# Mutating a minibinder against amoebiasin-2

A loop tryptophan, with an arginine and a lysine close by, marks this binding site on amoebiasin-2 from Entamoeba. Facing it is a helical minibinder of 93 residues. All structures and binding outcomes here are computed predictions, not laboratory measurements.

Target sequence: MKQFIFFALLCTSTYAAIHILTEKEDHATLHISFNDLIKIQLRTNPSTGYAWNIEYPTDTFSLSQDTIKAEPHPSGMVGFPSIREIQLKPLKVGTTTIKLGYSRPWEKGKEPLRSLTYSVVIR

Starting binder: QAARRNLTPEQRAEVAEMRKGMLKFLAENPDLDSNAGTGIRLILQFIVERSGNPEARRRFDRAVREKSAERLRELIEYLGDPGLENYFPPDPQ

Structure prediction before any mutation:
């Protein structure tokens, strides 16, 4: 009786996992379930004019969140660290790649200051 | 009215070049759902949120609601160099 109730409570708390990717996971392979989410969190500074460009197969992921959160900073400071947060939701199973580049959006053809690659296996 | 930052002529020229670059890009690339369009929108969102300027917020919200590159260009022109100089370039770290 107690074991059955405990098992049922654990089953009712089962849910999609959120997988965090940062610059540390560059060139890593992420294994996720179809119902999981990917949250990419990257350092940025909007006062430089640089932004992360993201490339992913749109038949494989949908973008469900894309925000910038300011980090704590001295009052009146211009150009403080922030975090760009991008959330992706799988649309199909398979193996795929997400790529990011850190550049100024209006400077076409220039090499990114930073580049990241993530490999994702969705099951 | 907020005090103007003490920028050098070189720093003010950089802001003017960034403003021109954003305006030119938006004129040539009206798809705000592109990577580059998203980047510019997020930079302007950052500025608008810090400005505390209700008119800038109204213009930004309209541009986002209408998905309009023209409305974002109008916002950049409304802010002008003085408005952008409060947020570009970063202070020395």
């Amino acid at each position: 009786m107690k074991q059955f109730i405990f098992f049922a409570l654990l089953c009712t708390s089962t849910y999609a996992a959120i997988h965090i990717l940062t610059e540390k996971e560059d060139h890593a392979t992420l294994h996720i379930s179809f119902n999981d989410l990917i949250k990419i969190q990257l350092r940025t500074n909007p006062s430089t004019g640089y932004a992360w460009n993201i490339e992913y197969p749109t038949d494989t992921f949908s973008l469900s969140q894309d925000t910038i959160k300011a980090e704590p900073h001295p009052s009146g400071m211009v150009g403080f660290p922030s975090i760009r947060e991008i959330q992706l939701k799988p649309l199909k199973v398979g193996t795929t790649t997400i790529k990011l580049g850190y550049s100024r959006p209006w400077e076409k053809g220039k090499e990114p200051l930073r580049s990241l690659t993530y490999s994702v296996v969705i099951r | 009215q907020a005090a103007r930052r003490n920028l050098t002529p070189e720093q003010r020229a950089e802001v003017a070049e960034m403003r021109k670059g954003m305006l030119k890009f938006l004129a040539e690339n009206p798809d705000l759902d592109s990577n580059a369009g998203t980047g510019i929108r997020l930079i302007l969102q950052f500025i608008v949120e810090r400005s505390g300027n209700p008119e800038a917020r109204r213009r930004f919200d309209r541009a986002v609601r209408e998905k309009s590159a023209e409305r974002l260009r109008e916002l950049i022109e409304y802010l002008g160099d003085p408005g952008l100089e409060n947020y570009f370039p970063p202070d020395p770290q």

Initially, binder helix 1 lies against that tryptophan, Trp106. Helix 2 spans the target from the strand at Asn53 to the loop at Phe80, and the binder's tail runs past target Ser47 and Val78. Each variant is made from, and compared with, the best design so far, called the parent sequence.

## 1. N35Q

Does the N35Q variant hold the target more tightly? Seemingly not; its predicted grip stays similar. Binder Gln35, like the shorter asparagine, rests against target Asn53 and Ile54 and hydrogen-bonds to the Ile54 backbone. Either amide appears able to reach this strand, and the parent sequence stays.

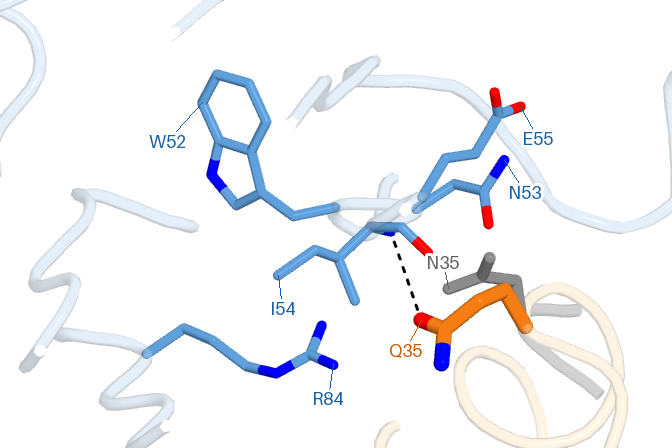
N35Q near target Trp52, Asn53 and Ile54, with the old side chain gray, the new one orange and target residues blue. Only one of the repeated predictions is pictured each time, with dashes for its possible hydrogen bonds; some don't hold up in repeat predictions, and the text doesn't count them.

## 2. T38I and D81R

In what direction, if any, do T38I and D81R move binding? Sharply downward, in the prediction. Binder Thr38 only grazes target Asp66 and Arg84, and binder Asp81 has no lasting target contact. The variant cannot be placed reliably on the target, so contacts cannot explain the drop.

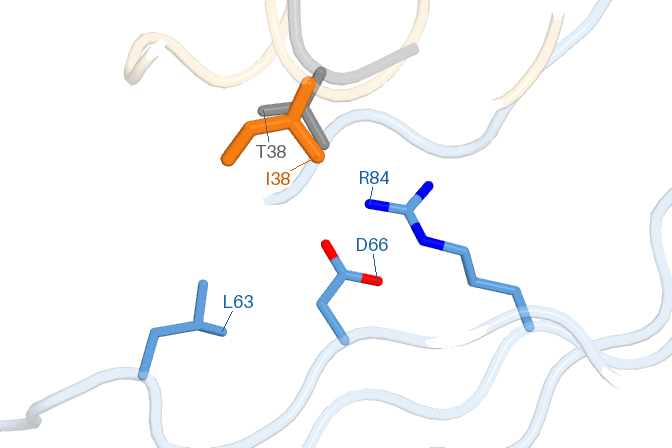
T38I with target Leu63, Asp66 and Arg84.

## 3. L42Q and F46Y

Where does the variant with L42Q and F46Y land relative to the parent sequence? Above it in predicted binding. On binder helix 2, Leu42 simply leans on target Arg84, whereas Gln42 hydrogen-bonds to target Thr44 and Arg84 and also touches Ile68. Binder Phe46 lies against target Pro46 and Phe80; its replacement, Tyr46, meets Pro46 and Ile68 and hydrogen-bonds to Ser47.

Both mutations add polar groups, which plausibly suit this partly polar surface, though neither can be credited alone. Both are carried forward.

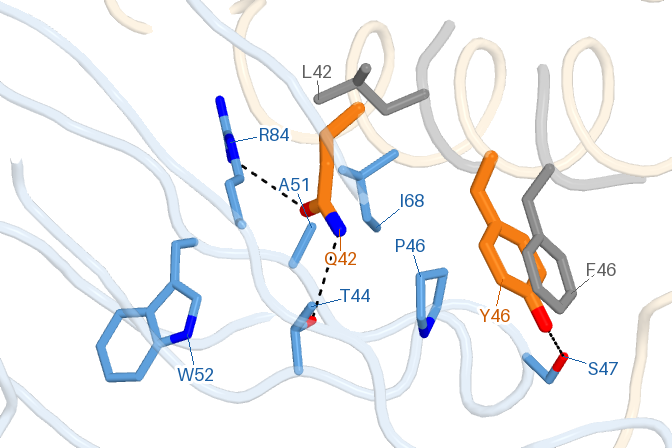
L42Q and F46Y among target Thr44, Pro46, Ser47, Ile68 and Arg84.

## 4. F88M

Is binding increased, decreased or unchanged by F88M? It is predicted to increase. In the binder's tail, Phe88 touches target Pro46 and Ser47, while Met88 touches only Ser47. Elsewhere, binder Met18, Asn35 and Ala36 gain contact with target Arg104, Asn53 and Pro105, respectively, as binder Phe25 and Thr38 give up some contacts. A flexible side chain may let the binder settle better than a rigid ring does. Met88 joins the parent sequence.

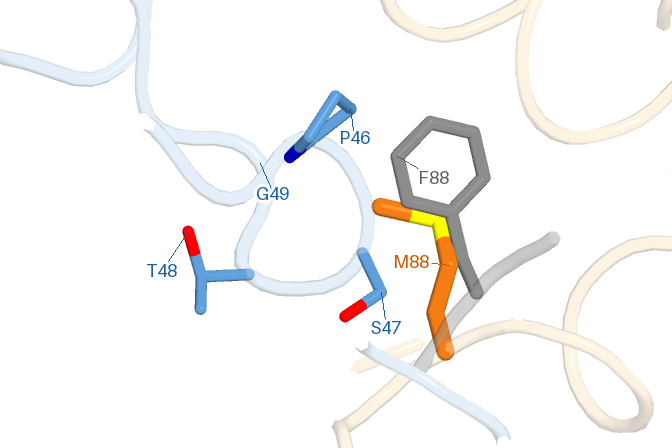
F88M beside target Pro46, Ser47, Thr48 and Gly49.

## 5. N35Q and P89D

Do N35Q and P89D tighten the binder's hold? Seemingly not; the modelled grip loosens. Binder Gln35 keeps the asparagine's contacts. Binder Pro89 only brushes target Ser47 and Val78, while Asp89 settles against Ser47 with a hydrogen bond between backbones. However, binder Tyr46 and Arg50 both leave target Phe80, and Tyr46 loses its bond to the target's Gly79 backbone. Those losses may outweigh the gain, and the pair is dropped.

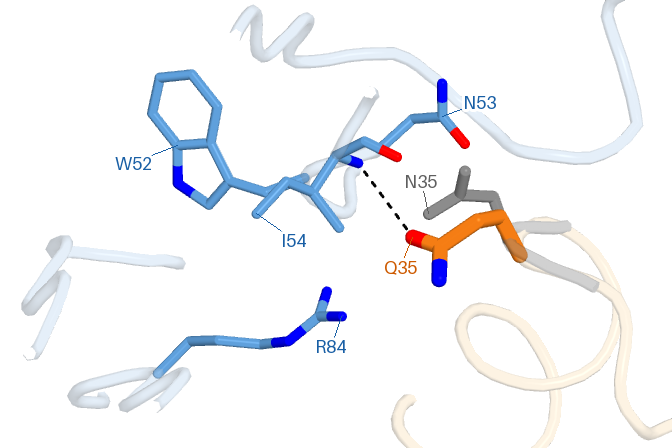
N35Q with target Trp52, Asn53, Ile54 and Arg84.

## 6. F25Q, N35Q and R50Q

Which way, if any, do F25Q, N35Q and R50Q shift binding? Far downward, as modelled. Binder Gln25 stays against target Trp106, as Phe25 does, and turns a simple contact with target Lys108 into a hydrogen bond. Binder Gln35 loses the bond to target Ile54. Binder Arg50 bonds to the target's Met77 backbone and touches Phe80, but Gln50 holds neither, perhaps for lack of reach. None of these mutations is kept.

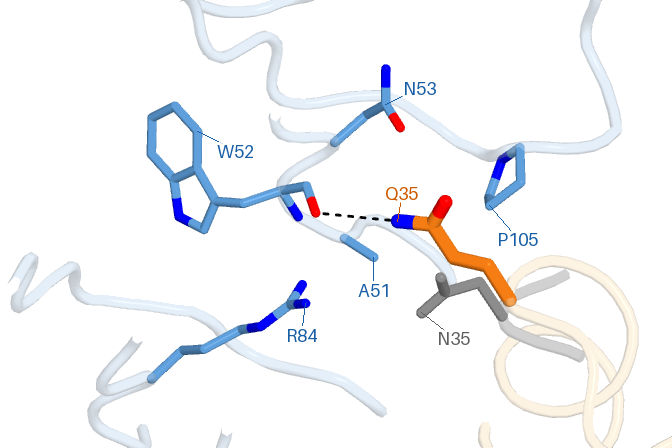
N35Q near target Trp52, Asn53 and Pro105, with the old binder laid onto the new pose.

## 7. F25Q, T38I and E77A

Where do F25Q, T38I and E77A place the binder? Far below the parent sequence in predicted binding. Binder Gln25 again touches target Trp106 and bonds to Lys108. Binder Ile38, like threonine, hardly reaches the target, and position 77 has no stable contact before or after. These local changes do not explain the fall, although contacts with target Val78 and Phe80 disappear elsewhere. T38I recurs from variant 2, which makes it suspect without isolating it.

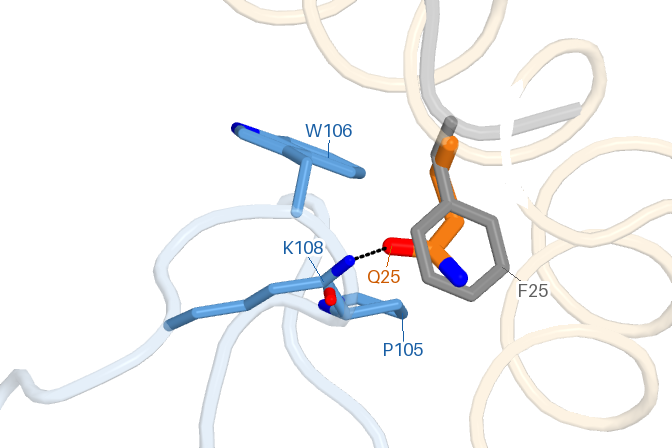
F25Q beside target Pro105, Trp106 and Lys108.

## 8. F25Q, N35Q and D91N

Do F25Q, N35Q and D91N increase binding, decrease it or leave it unchanged? Predicted binding decreases greatly. Binder Gln25 bonds to target Lys108 as before, but the binder shifts, and its Gln35 leaves target Asn53 and Ile54 for Pro105. Binder Asp91 hydrogen-bonds to the target's Val78 backbone, whereas Asn91 merely skims target Tyr50 and Arg104. Losing this anchor for the tail may contribute, and the variant is set aside.

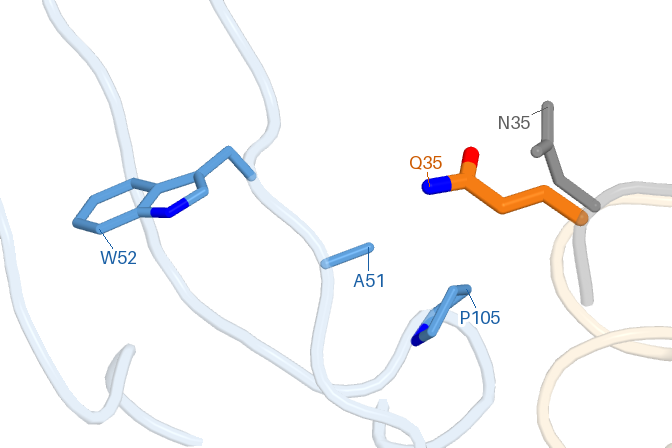
N35Q near target Ala51, Trp52 and Pro105, with the old binder overlaid on the new pose.

## 9. R4N and Y46H

Does the variant with R4N and Y46H grip more firmly? Seemingly not; its computed hold is much weaker. Binder position 4 has no lasting target contact in either form. Binder His46 retains the tyrosine's contacts with target Pro46 and Ser47 but loses Phe80 and the bond to the Gly79 backbone. The smaller ring probably cannot span both patches, though R4N may share responsibility. The parent sequence stands.

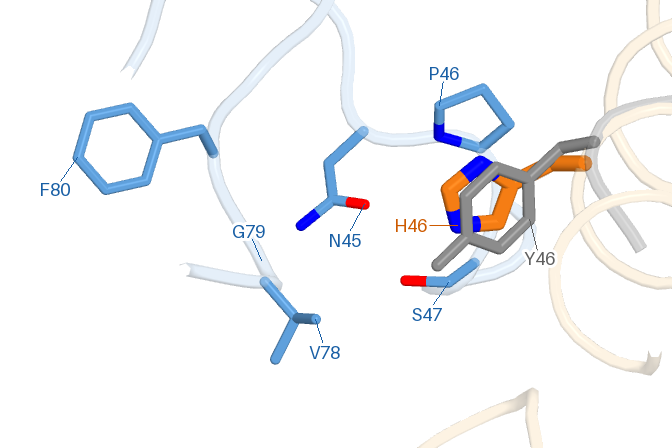
Y46H among target Pro46, Ser47, Gly79 and Phe80.

## 10. F25Q and N35Q

In what direction, if any, do F25Q and N35Q move binding? In neither; predicted binding stays about level, so the pair is not adopted. Binder Gln25 touches target Trp106 and bonds to Lys108, while binder Gln35 preserves the bond to target Ile54.

Variants 6 and 8 differ from this one only by R50Q and D91N, respectively, which ties their large drops to those mutations in this background. Binder Tyr46 and Arg50 leave target Phe80 here too, so that loss alone need not be costly.

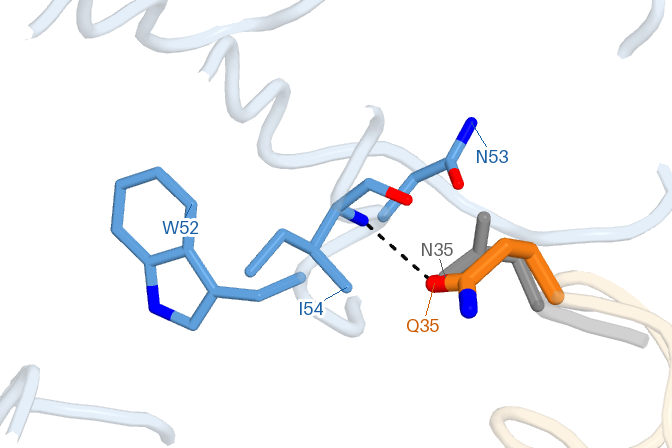
N35Q beside target Trp52, Asn53 and Ile54.

## 11. N35Q and G83P

Where does the variant with N35Q and G83P stand against the parent sequence? Far below it, by prediction. Binder Gln35 keeps its strand contacts, and binder position 83 has no stable target contact either way. Yet the binder shifts, and its Tyr46 loses target Gly79 and Phe80. Since N35Q is tolerated in variants 1 and 10, a likely cause is proline distorting binder helix 5.

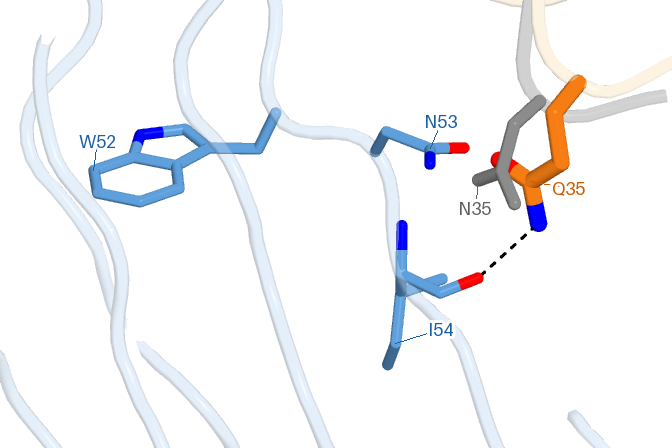
N35Q with target Trp52, Asn53 and Ile54.

## 12. D91N

Is binding raised, lowered or unchanged by D91N alone? Predicted binding is greatly lowered. Binder Asp91 lies against target Val78 and hydrogen-bonds to its backbone, while Asn91 finds no lasting partner. The side chains are nearly the same size, so the charged carboxylate may be what positions the tail. Asp91 stays.

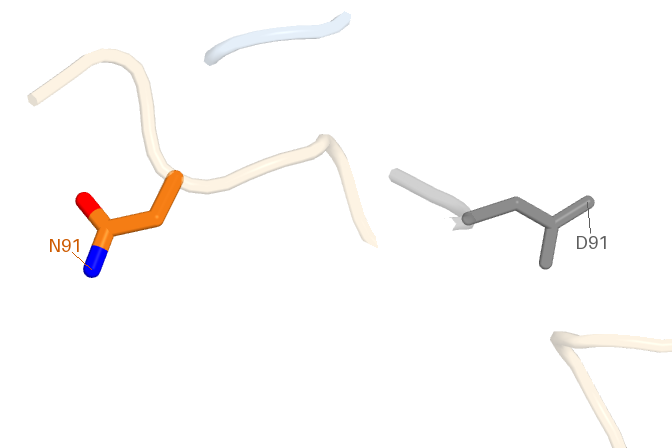
D91N with the old binder laid onto the new pose and no target residue near enough to draw.

## 13. N86I

Does the N86I variant hold on more tightly? Seemingly not; its predicted grip loosens severely, and it is discarded. Binder Asn86 only grazes target Val78, and Ile86 makes no stable contact. The binder nonetheless moves, pulling its Met18 from target Arg104 and its Phe25 from target Trp106. A branched, hydrophobic side chain may disturb the shape of helix 5 where it leads into the tail.

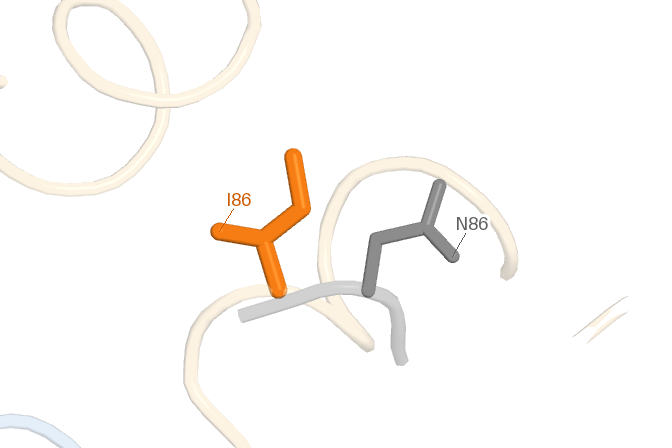
N86I with the old binder overlaid on the new pose and no target residue within drawing range.

## 14. M18W, F25Q and P89D

Which way, if any, do M18W, F25Q and P89D move binding? Upward, in the prediction. Binder Trp18 keeps the methionine's contacts with target Arg104 and Trp106 and adds Thr48; a broad aromatic ring generally suits arginine and tryptophan neighbors. Binder Gln25 gives up Trp106 but hydrogen-bonds to target Lys108, which also gains a salt bridge from binder Glu28. In the tail, Asp89 replaces proline's faint touch with backbone and side-chain hydrogen bonds to target Ser47.

M18W is the untried ingredient, but no variant isolates it. All three mutations enter the parent sequence.

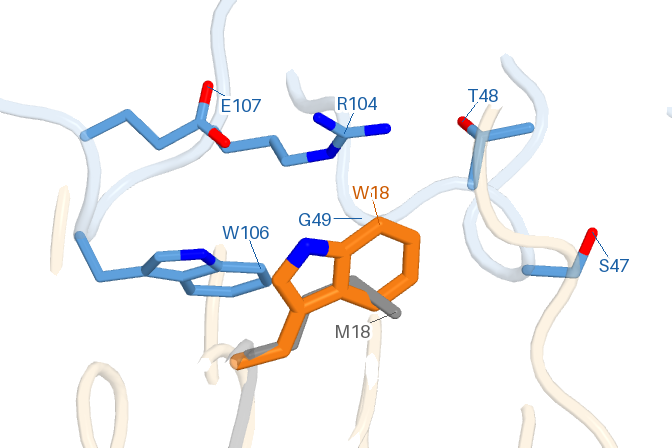
M18W among target Thr48, Arg104 and Trp106.

## 15. Y87F

Where does the Y87F variant land relative to the parent sequence? On par in predicted binding. Either ring at binder position 87 only brushes target Ser47 and Val78, so the hydroxyl appears to contribute little. Tyr87 remains.

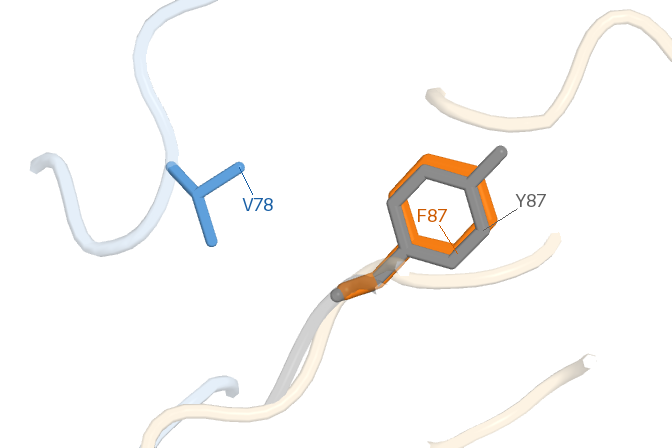
Y87F near target Val78.

## 16. Q1E and N35F

Is binding increased, decreased or unchanged by Q1E and N35F? It is predicted to decrease steeply. Binder position 1 has no lasting target contact either way. Binder Asn35 hydrogen-bonds to target Glu55 and the Ile54 backbone, whereas Phe35 rests on target Ala51, Trp52, Asn53 and Pro105 without those bonds. Extra surface contact probably cannot replace the amide, although N35F is not tested alone. Neither mutation is kept.

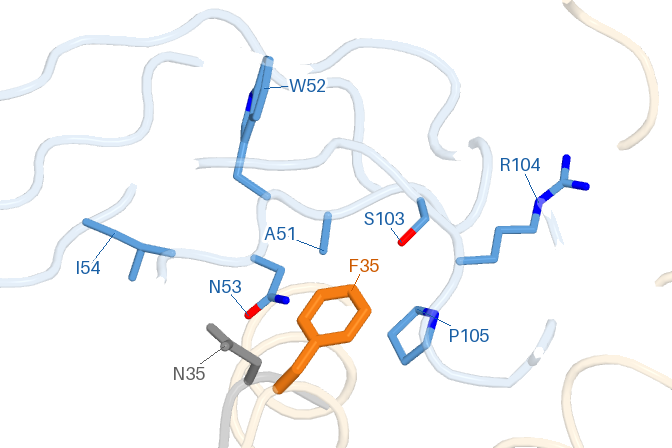
N35F among target Ala51, Trp52, Asn53, Ile54 and Pro105.

## 17. Q45M

Does Q45M give a tighter hold? Seemingly not; the modelled grip stays similar. Glutamine and methionine at binder position 45 both scarcely reach target Ile68, which suggests little to gain from a more hydrophobic side chain. Gln45 stays.

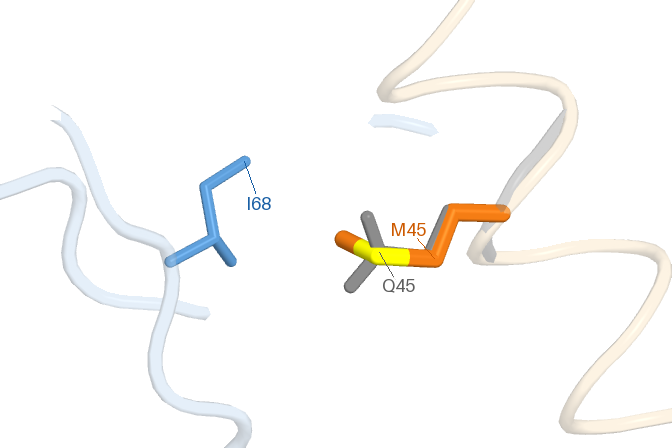
Q45M beside target Ile68.

## What the predictions favor

Variant 14 is the best design overall, carrying M18W, F25Q, L42Q, F46Y, F88M and P89D. Its predicted binding is far better than the starting binder's, and its interface is modelled with confidence.

Final binder: QAARRNLTPEQRAEVAEWRKGMLKQLAENPDLDSNAGTGIRQILQYIVERSGNPEARRRFDRAVREKSAERLRELIEYLGDPGLENYMDPDPQ

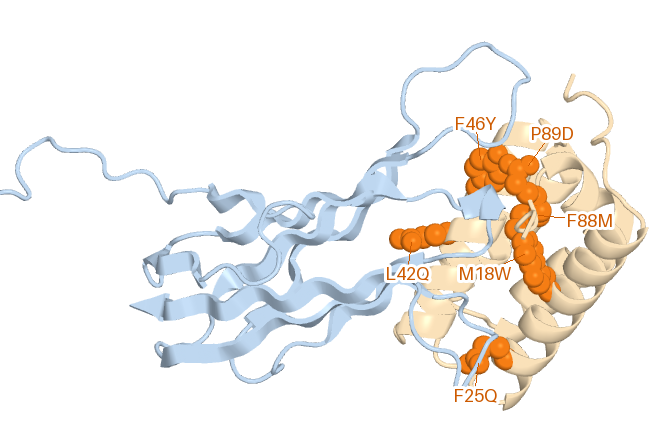
The final complex, with the target pale blue, the binder pale orange and side chains that differ from the start as orange spheres.

Around target Trp106, the predictions favor bulky hydrophobic side chains, binder Trp18 and Met22, bordered by polar partners: binder Glu14 for target Arg104, and binder Gln25 and Glu28 for target Lys108. Along binder helix 2, they favor an amide at 35 for the target's Ile54 backbone, isoleucines at 40 and 43 against the target's prolines, and Gln42 together with Tyr46, which reaches from target Pro46 to Gly79. In the tail, they favor flexible Met88 and, alongside Trp18 and Gln25, hydrogen-bonding Asp89 at target Ser47.

The predictions argue against R50Q, N86I and D91N, even though those binder positions are not among the final design's main contacts. With less certainty, because each comes with other mutations, they also disfavor Phe35, Ile38, His46 and Pro83 in the binder.